Client: My target is a CENP-V/GFA domain-containing protein from Alphaproteobacteria: MSTRPIHEGGCLCGQVRYSFAGDPLLVAVCHCRNCQKQSGAPFSLVGAVADADYAESGETRVFVDHGESGAAVDRHFCPQCGSPIRSMAAALPGLTIVKMGTLDRPDQWPPVLEAYCDSAAQWMPALAQQRFPRSNIEA

My starting design is a 67-residue minibinder: GNLSKETQSHIIRLAAYFLIEESDSPEARKERKKAEKALKELKKRLENAPEDMTPSDAVRLFFRLYN

Structure prediction before any mutation:
């Protein structure tokens, strides 16, 4: 049985570290306003990983947010440096939504789709072929 | 490799997450029906997935079926 590669990342200050095994199930760009505000960039790049494949050390603090559907989105961040680490969406049980820009090697997986393109900055080029004007992804 | 049943379930749930669920407009209902049809076909395809299909391949397949 082959061993899946381990990918590592963490917050800016280093007190939160995480790892996950294998490829993310999905890598996506979310342009929704909550992702813009939470990331501080015109979008958030996220990857969905099964909880069973994800491990973390250090302390995160949670901001309880809500998606457009009203479902909870728990946004975990480093309380020391502010780096967003992961989101836990009630609509996606069993999945950890990793903020892919916090990977030690962040350029491994291009996004396969873009969500909430109606909210995208007008100067943004397309980043993936599959684009949605709206979606329930609140990562 | 074959996608495990748990991984298949996660992929189905991720794909379903893109359904238009908040509006009863004729346009939203049409999009929901399209998405439901694509999800039904995706489930069939995942049951017989090639050994080398990755999770990203499965998501791309959904969007091909949806479009």
């Amino acid at each position: 049985m082959s061993t899946r590669p381990i990918h590592e990342g963490g917050c800016l200050c280093g007190q939160v570290r995480y790892s996950f095994a294998g490829d993310p199930l999905l890598v996506a760009v979310c342009h929704c306003r909550n992702c813009q505000k939470q990331s501080g960039a015109p979008f958030s790049l996220v990857g969905a990983v099964a909880d069973a494949d994800y491990a973390e050390s250090g302390e995160t603090r949670v901001f309880v947010d809500h998606g457009e559907s009203g479902a909870a989105v728990d946004r975990h961040f480093c309380p020391q440096c502010g780096s967003p680490i992961r989101s836990m969406a009630a609509a996606l049980p069993g999945l950890t939504i990793v903020k892919m820009g916090t990977l030690d090697r962040p350029d491994q997986w291009p996004p396969v789709l873009e969500a909430y393109c109606d909210s995208a900055a007008q100067w943004m080029p397309a980043l993936a072929q599959q684009r949605f004007p709206r979606s329930n992804i609140e990562a | 490799g074959n996608l495990s049943k748990e991984t298949q379930s996660h992929i189905i749930r991720l794909a379903a997450y893109f359904l238009i669920e908040e509006s009863d407009s004729p346009e939203a209902r049409k999009e929901r029906k399209k998405a439901e049809k694509a999800l039904k076909e995706l489930k069939k395809r995942l049951e017989n997935a090639p050994e080398d299909m990755t999770p990203s391949d499965a998501v791309r397949l959904f969007f091909r079926l949806y479009n």

What does the site look like?

Consultant: The target's strands contribute hydrophobic side chains such as L25, L26, L95, L113 and F132, along with polar Q130. Its loops add L92, P93, S69 and the charged D23, E68 and R134. The starting binder has no reliable predicted placement on it. All structures and binding changes here are computed predictions, not experimental observations.

Client: Could the swap T7V give the binder a tighter hold on the target?

Consultant: No, the predicted hold stays similar. Valine replaces a hydroxyl with a methyl in helix 1, but neither version docks reliably, so there are no contacts to interpret.

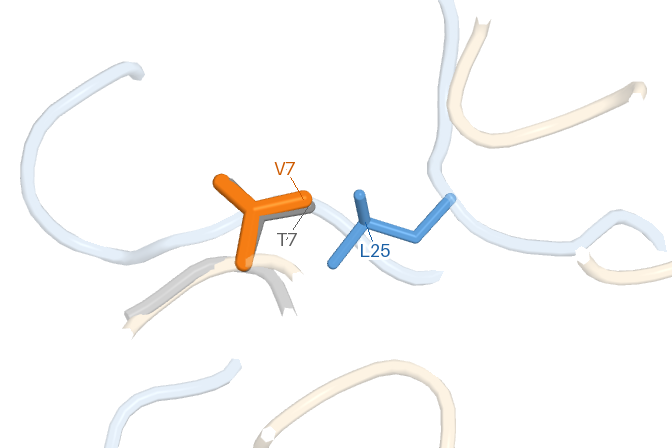
T7V with target L25, showing the old side chain in gray, the new one in orange and the target's residues in blue. Dashes in these pictures mark polar contacts in a single prediction; only those that persist from model to model count as bonds in the text.

Client: Suppose F18G goes in. What happens to binding?

Consultant: Predicted binding stays put. Helix 1 loses an aromatic ring, but with the binder's placement still uncertain, that says little about the ring's worth.

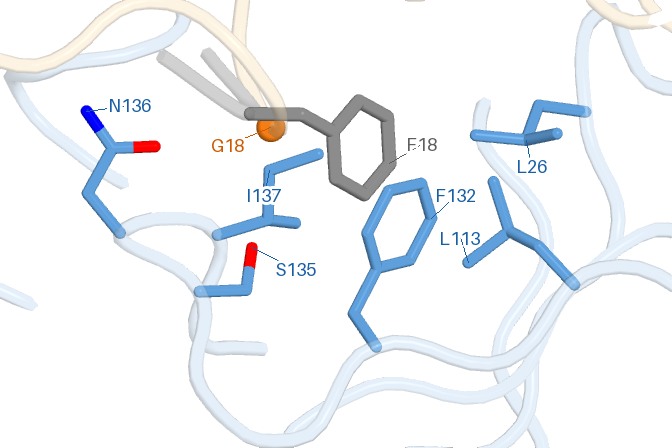
F18G with target L26, L113 and F132.

Client: Would trading the running best for the N67Q mutant improve our hit?

Consultant: No, it is predicted to be a lateral change. The amide at the binder's tail gains a carbon of reach, and the docking remains unresolved.

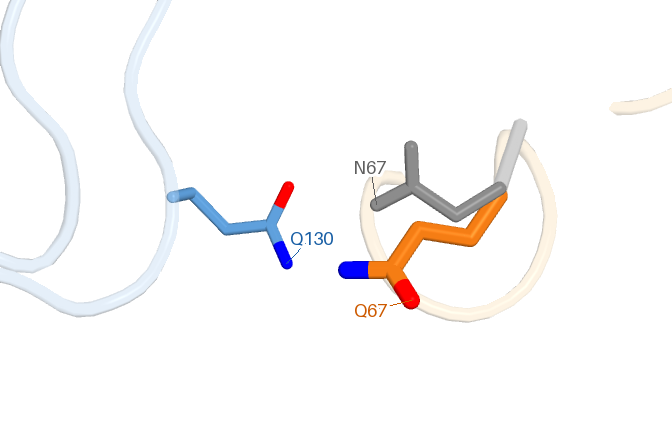
N67Q with target Q130.

Client: True or false: F18W strengthens binding.

Consultant: False; computed binding is essentially unchanged. Enlarging this side chain settles the binder no better than removing it, so the start remains the running best.

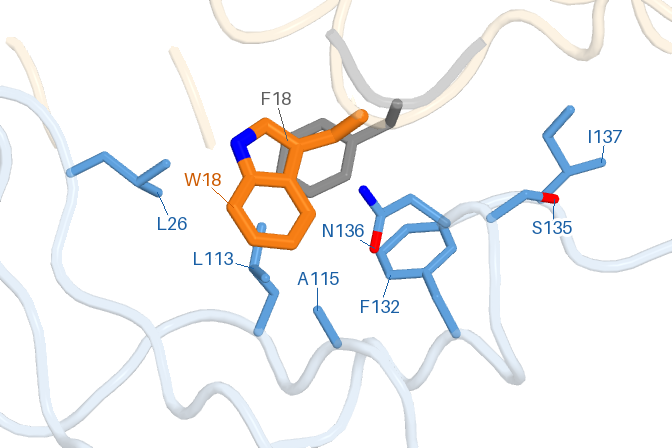
F18W with target L26, L113, A115 and F132.

Client: How does E21P stack up against the running best?

Consultant: Ahead of it in predicted binding, and the swap is carried forward. The binder now has a defined placement, yet P21, in the loop after helix 1, only grazes target N136. Proline restricts the backbone, so it may help by shaping the loop.

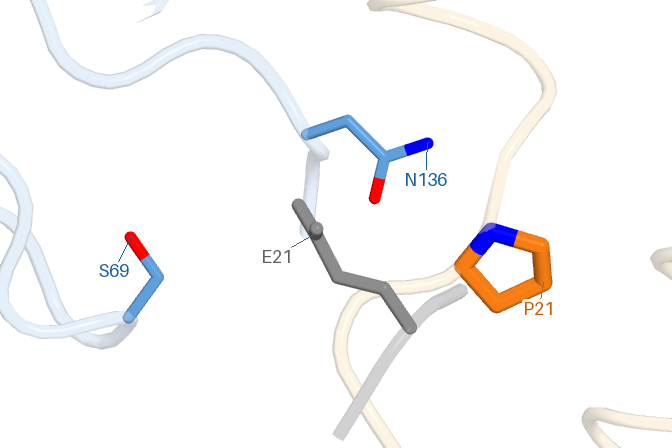
E21P with target S69 and N136.

Client: Does F63L enhance binding?

Consultant: No, modelled binding is about the same. In helix 3, F63 rests against target L113, Q130 and F132, while the smaller leucine keeps only Q130. The ring's extra contacts seem dispensable here. The running best stays as it is.

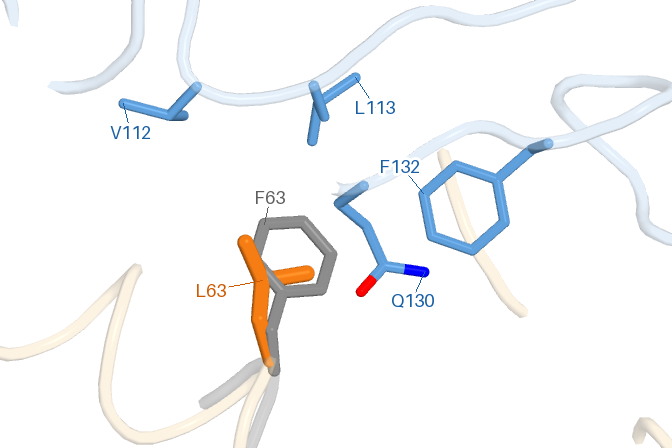
F63L with target L113, Q130 and F132.

Client: Could Y17M+F18Q tighten the hold?

Consultant: No, the expected hold is similar. In helix 1, Y17 lies against target A91, L92 and I137; methionine keeps L92 and adds a backbone hydrogen bond to N136. F18 meets target L26 and L113, whereas glutamine hydrogen-bonds to S135 and touches I137. Elsewhere, binder T7, R13 and P55 gain contacts while H10 and L14 lose some, so the changes may cancel.

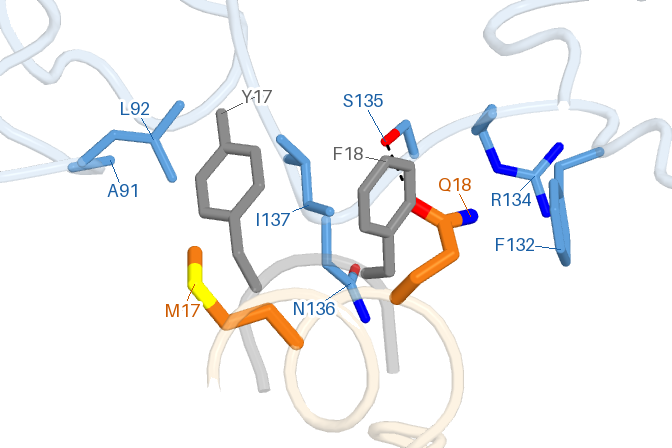
Y17M+F18Q with target A91, L92, S135, N136 and I137.

Client: What happens if we introduce F18I+I20A?

Consultant: Binding is predicted to stay level. Isoleucine at 18 leaves target L26 and L113 for F132 and I137, with a backbone hydrogen bond to S135. Binder loop position 20 goes from brushing target N136 to making a backbone hydrogen bond with it. The new partners bring no evident advantage.

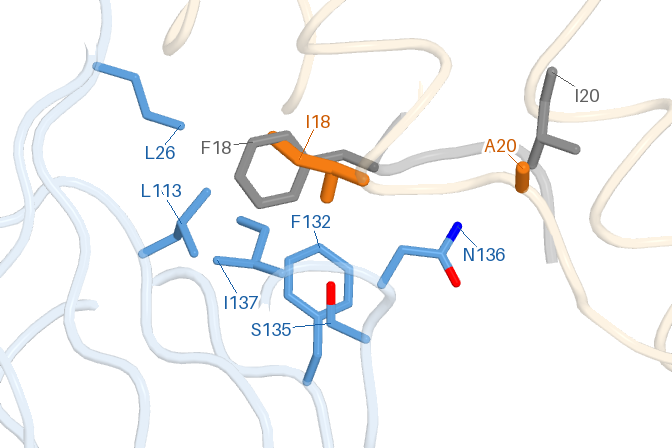
F18I+I20A with target L26, L113, F132, S135, N136 and I137.

Client: Would moving to the L19A mutant improve our hit?

Consultant: No, the prediction is a sideways move. L19 in helix 1 only skims target N136, and alanine has no lasting contact, so there is probably little to lose in this arrangement. Binder F18 picks up target F132 and S135, while binder H10 loses target G94.

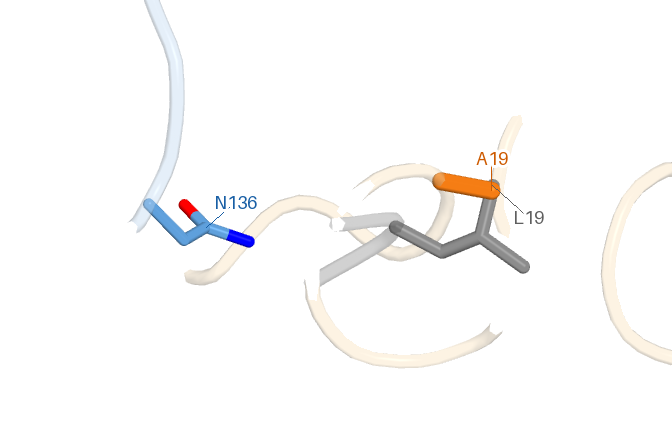
L19A with target N136.

Client: True or false: E22T+N67Q strengthens binding.

Consultant: False; predicted binding hardly moves. Binder loop residue E22 has glancing contacts with target E68, S69, N136 and E138, while threonine settles against S69. At the tail, N67's hydrogen bond to target Q130 fades to a light touch with glutamine. These effects may offset each other, or both may be small.

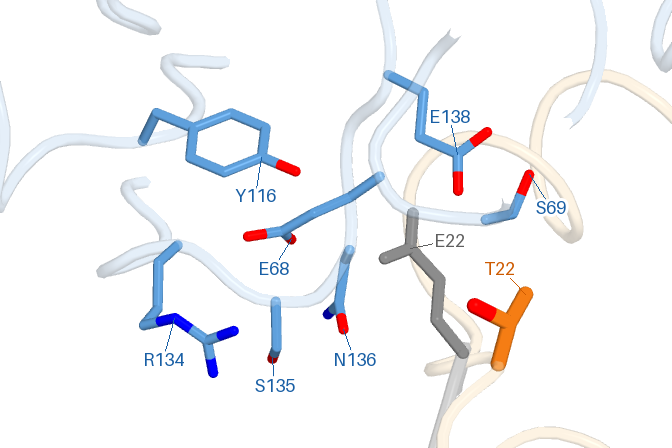
E22T with target E68, S69, N136 and E138.

Client: How does A35I+F63L compare with the running best?

Consultant: It comes out ahead in the predictions, and both swaps join E21P. Position 35 in helix 2 has no persistent target contact before or after. L63 keeps target Q130 and F132 but gives up L113. The binder shifts, bringing its L19 against target L113 and its Y66 against Q130 and F132.

Since F63L alone is level, A35I appears to matter, either by itself or together with L63. The larger isoleucine may alter how the helices fit together, though the contacts do not establish that.

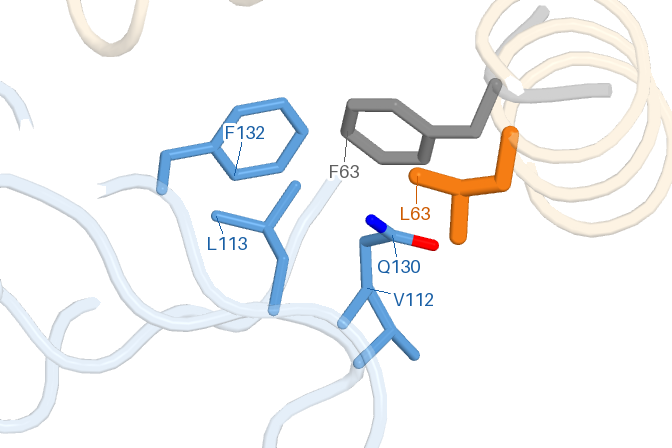
F63L with target V112, L113, Q130 and F132.

Client: Does Y66L enhance binding?

Consultant: No, it reduces predicted binding. Y66 in helix 3 lies against target Q130 and F132, and leucine holds neither. Binder L63 also loses target F132. A shorter, branched side chain probably cannot span the surface that tyrosine covers.

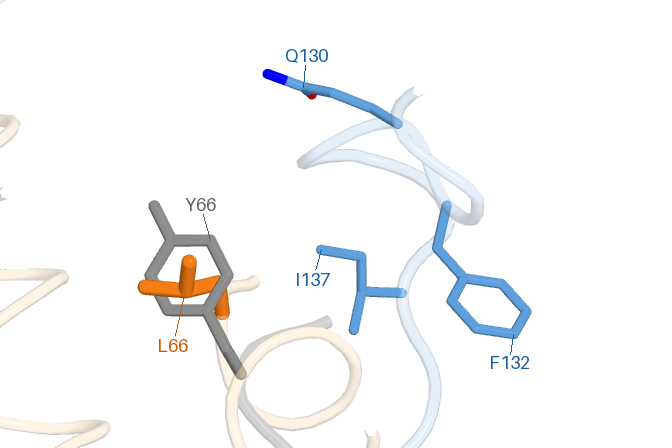
Y66L with target Q130, F132 and I137.

Client: Could H10L+E22L give a tighter hold?

Consultant: No, the modelled hold is looser. In helix 1, leucine at 10 keeps target L25 and L95 but loses G94. Leucine at 22 keeps target E68 and S69 and adds R134. Binder V59 gains target L26, while binder L14 and Y17 lose target L25 and A89 respectively. Helix 1 may sit less snugly, or a greasy residue at 22 may suit its polar neighbours poorly; this mutant cannot separate the two.

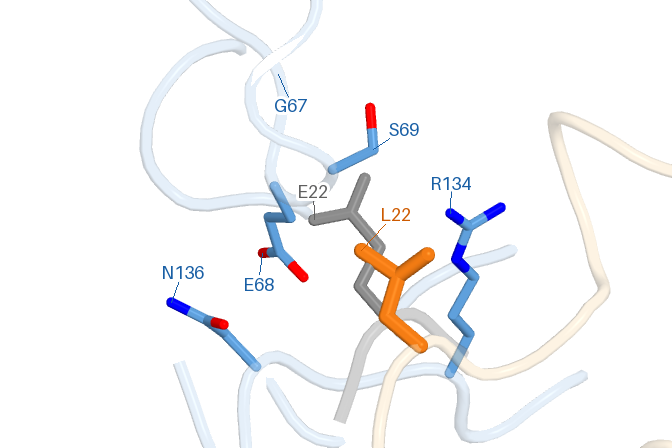
E22L with target E68, S69 and R134.

Client: If Y66F goes in, what happens to binding?

Consultant: Predicted binding decreases. Phenylalanine keeps target F132 but loses Q130, and a new contact between binder V59 and target L26 does not make up for it. Taken with Y66L, this suggests that the position needs tyrosine's full reach, including the hydroxyl, which could suit a polar neighbour like Q130.

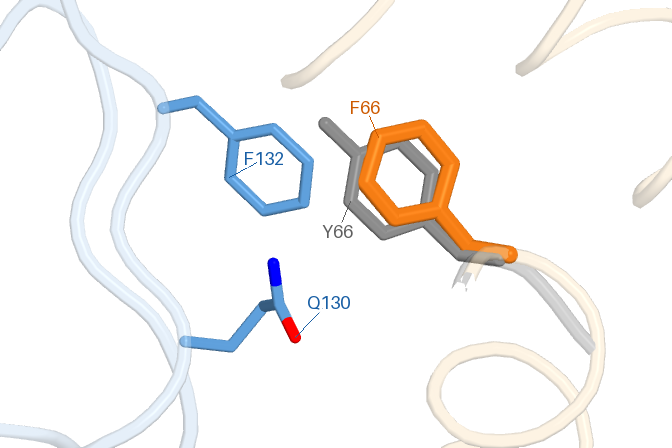
Y66F with target Q130 and F132.

Client: Would replacing the running best with the R13I mutant improve our hit?

Consultant: No, it is a predicted setback. R13 in helix 1 leans on target P93. Isoleucine keeps that contact and adds L92 and L95, while binder H10 loses target G94. The contacts do not readily explain the result, but they show that touching more hydrophobic residues is no guarantee of a gain.

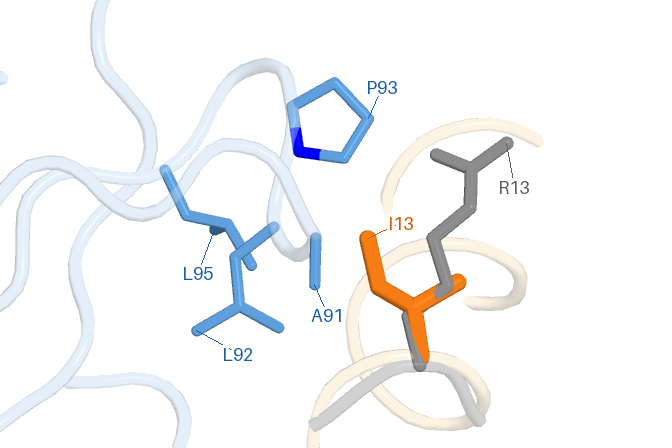
R13I with target L92, P93 and L95.

Client: True or false: Y17K+L19D strengthens binding.

Consultant: False; computed binding gets far weaker. Lysine at 17 leaves tyrosine's partners, target A89, A91 and L92, for N136 and I137, with a hydrogen bond between its backbone and that of N136. Aspartate at 19 keeps target F132 but loses L113. The binder also shifts: its F18 trades target V46 for L113 and F132, its L14 loses target A48, and its R60 gains target V112.

Putting charges where the target is hydrophobic is a likely cause, since they would shed water without a compensating partner. Neither swap can be blamed alone. The uncharged Y17M and L19A swaps are tolerated, though in mutants of an earlier running best.

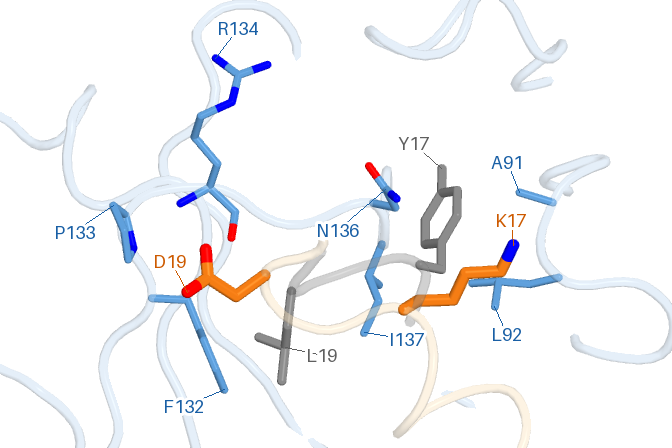
Y17K+L19D with target A91, L92, F132, N136 and I137.

Client: How does S56R stack up against the running best?

Consultant: Far ahead in predicted binding, and it is kept. S56 in helix 3 has no stable target contact, while the long, positive arginine forms a salt bridge with target D23. Binder F18 also gains a backbone hydrogen bond to target R134, and binder L19 and F62 reach target A115 and F132 respectively. The charge pair plausibly anchors helix 3 and helps the rest of the face settle.

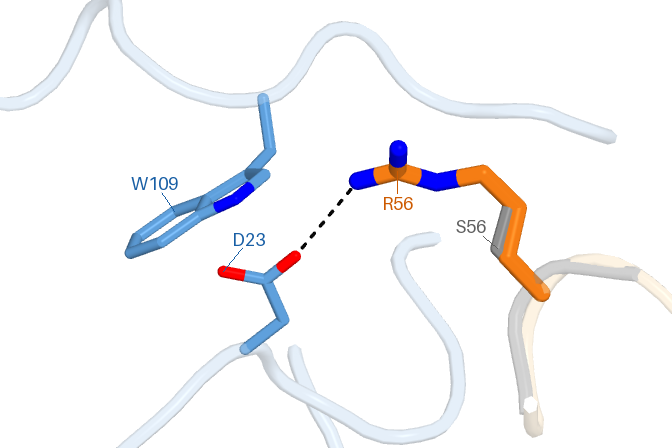
S56R with target D23 and W109.

Client: Which design is best overall?

Consultant: The one carrying E21P+A35I+S56R+F63L, which has a confidently modelled interface and is predicted to bind far better than the start. Its sequence is: GNLSKETQSHIIRLAAYFLIPESDSPEARKERKKIEKALKELKKRLENAPEDMTPRDAVRLFLRLYN

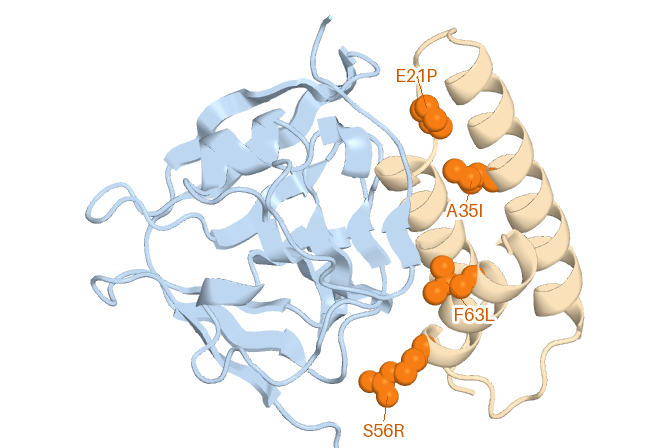
The whole final complex, with the target in pale blue, the binder in pale orange and the side chains that differ from the start as orange spheres.

Client: So what does this target want from a binder?

Consultant: The predictions favor a largely hydrophobic face on helices 1 and 3, supported by polar contacts. On helix 1, H10 and L14 cover the patch around target L25 and L95. The rings of binder Y17 and F18 meet target A89, A91 and L92, and C30 and V46, respectively, while binder L19 meets target L113, A115 and F132. Binder positions 17, 18 and 20 make backbone hydrogen bonds to target R134.

On helix 3, they favor arginine at 56 to pair with target D23, and tyrosine at 66 across target Q130 and F132. They also favor proline at 21, and isoleucine at 35 alongside leucine at 63, even though 21 and 35 have little or no target contact.

In the binder, the predictions argue against leucine or phenylalanine at 66, isoleucine at 13, leucines at 10 and 22 together, and above all the charged combination of lysine at 17 and aspartate at 19.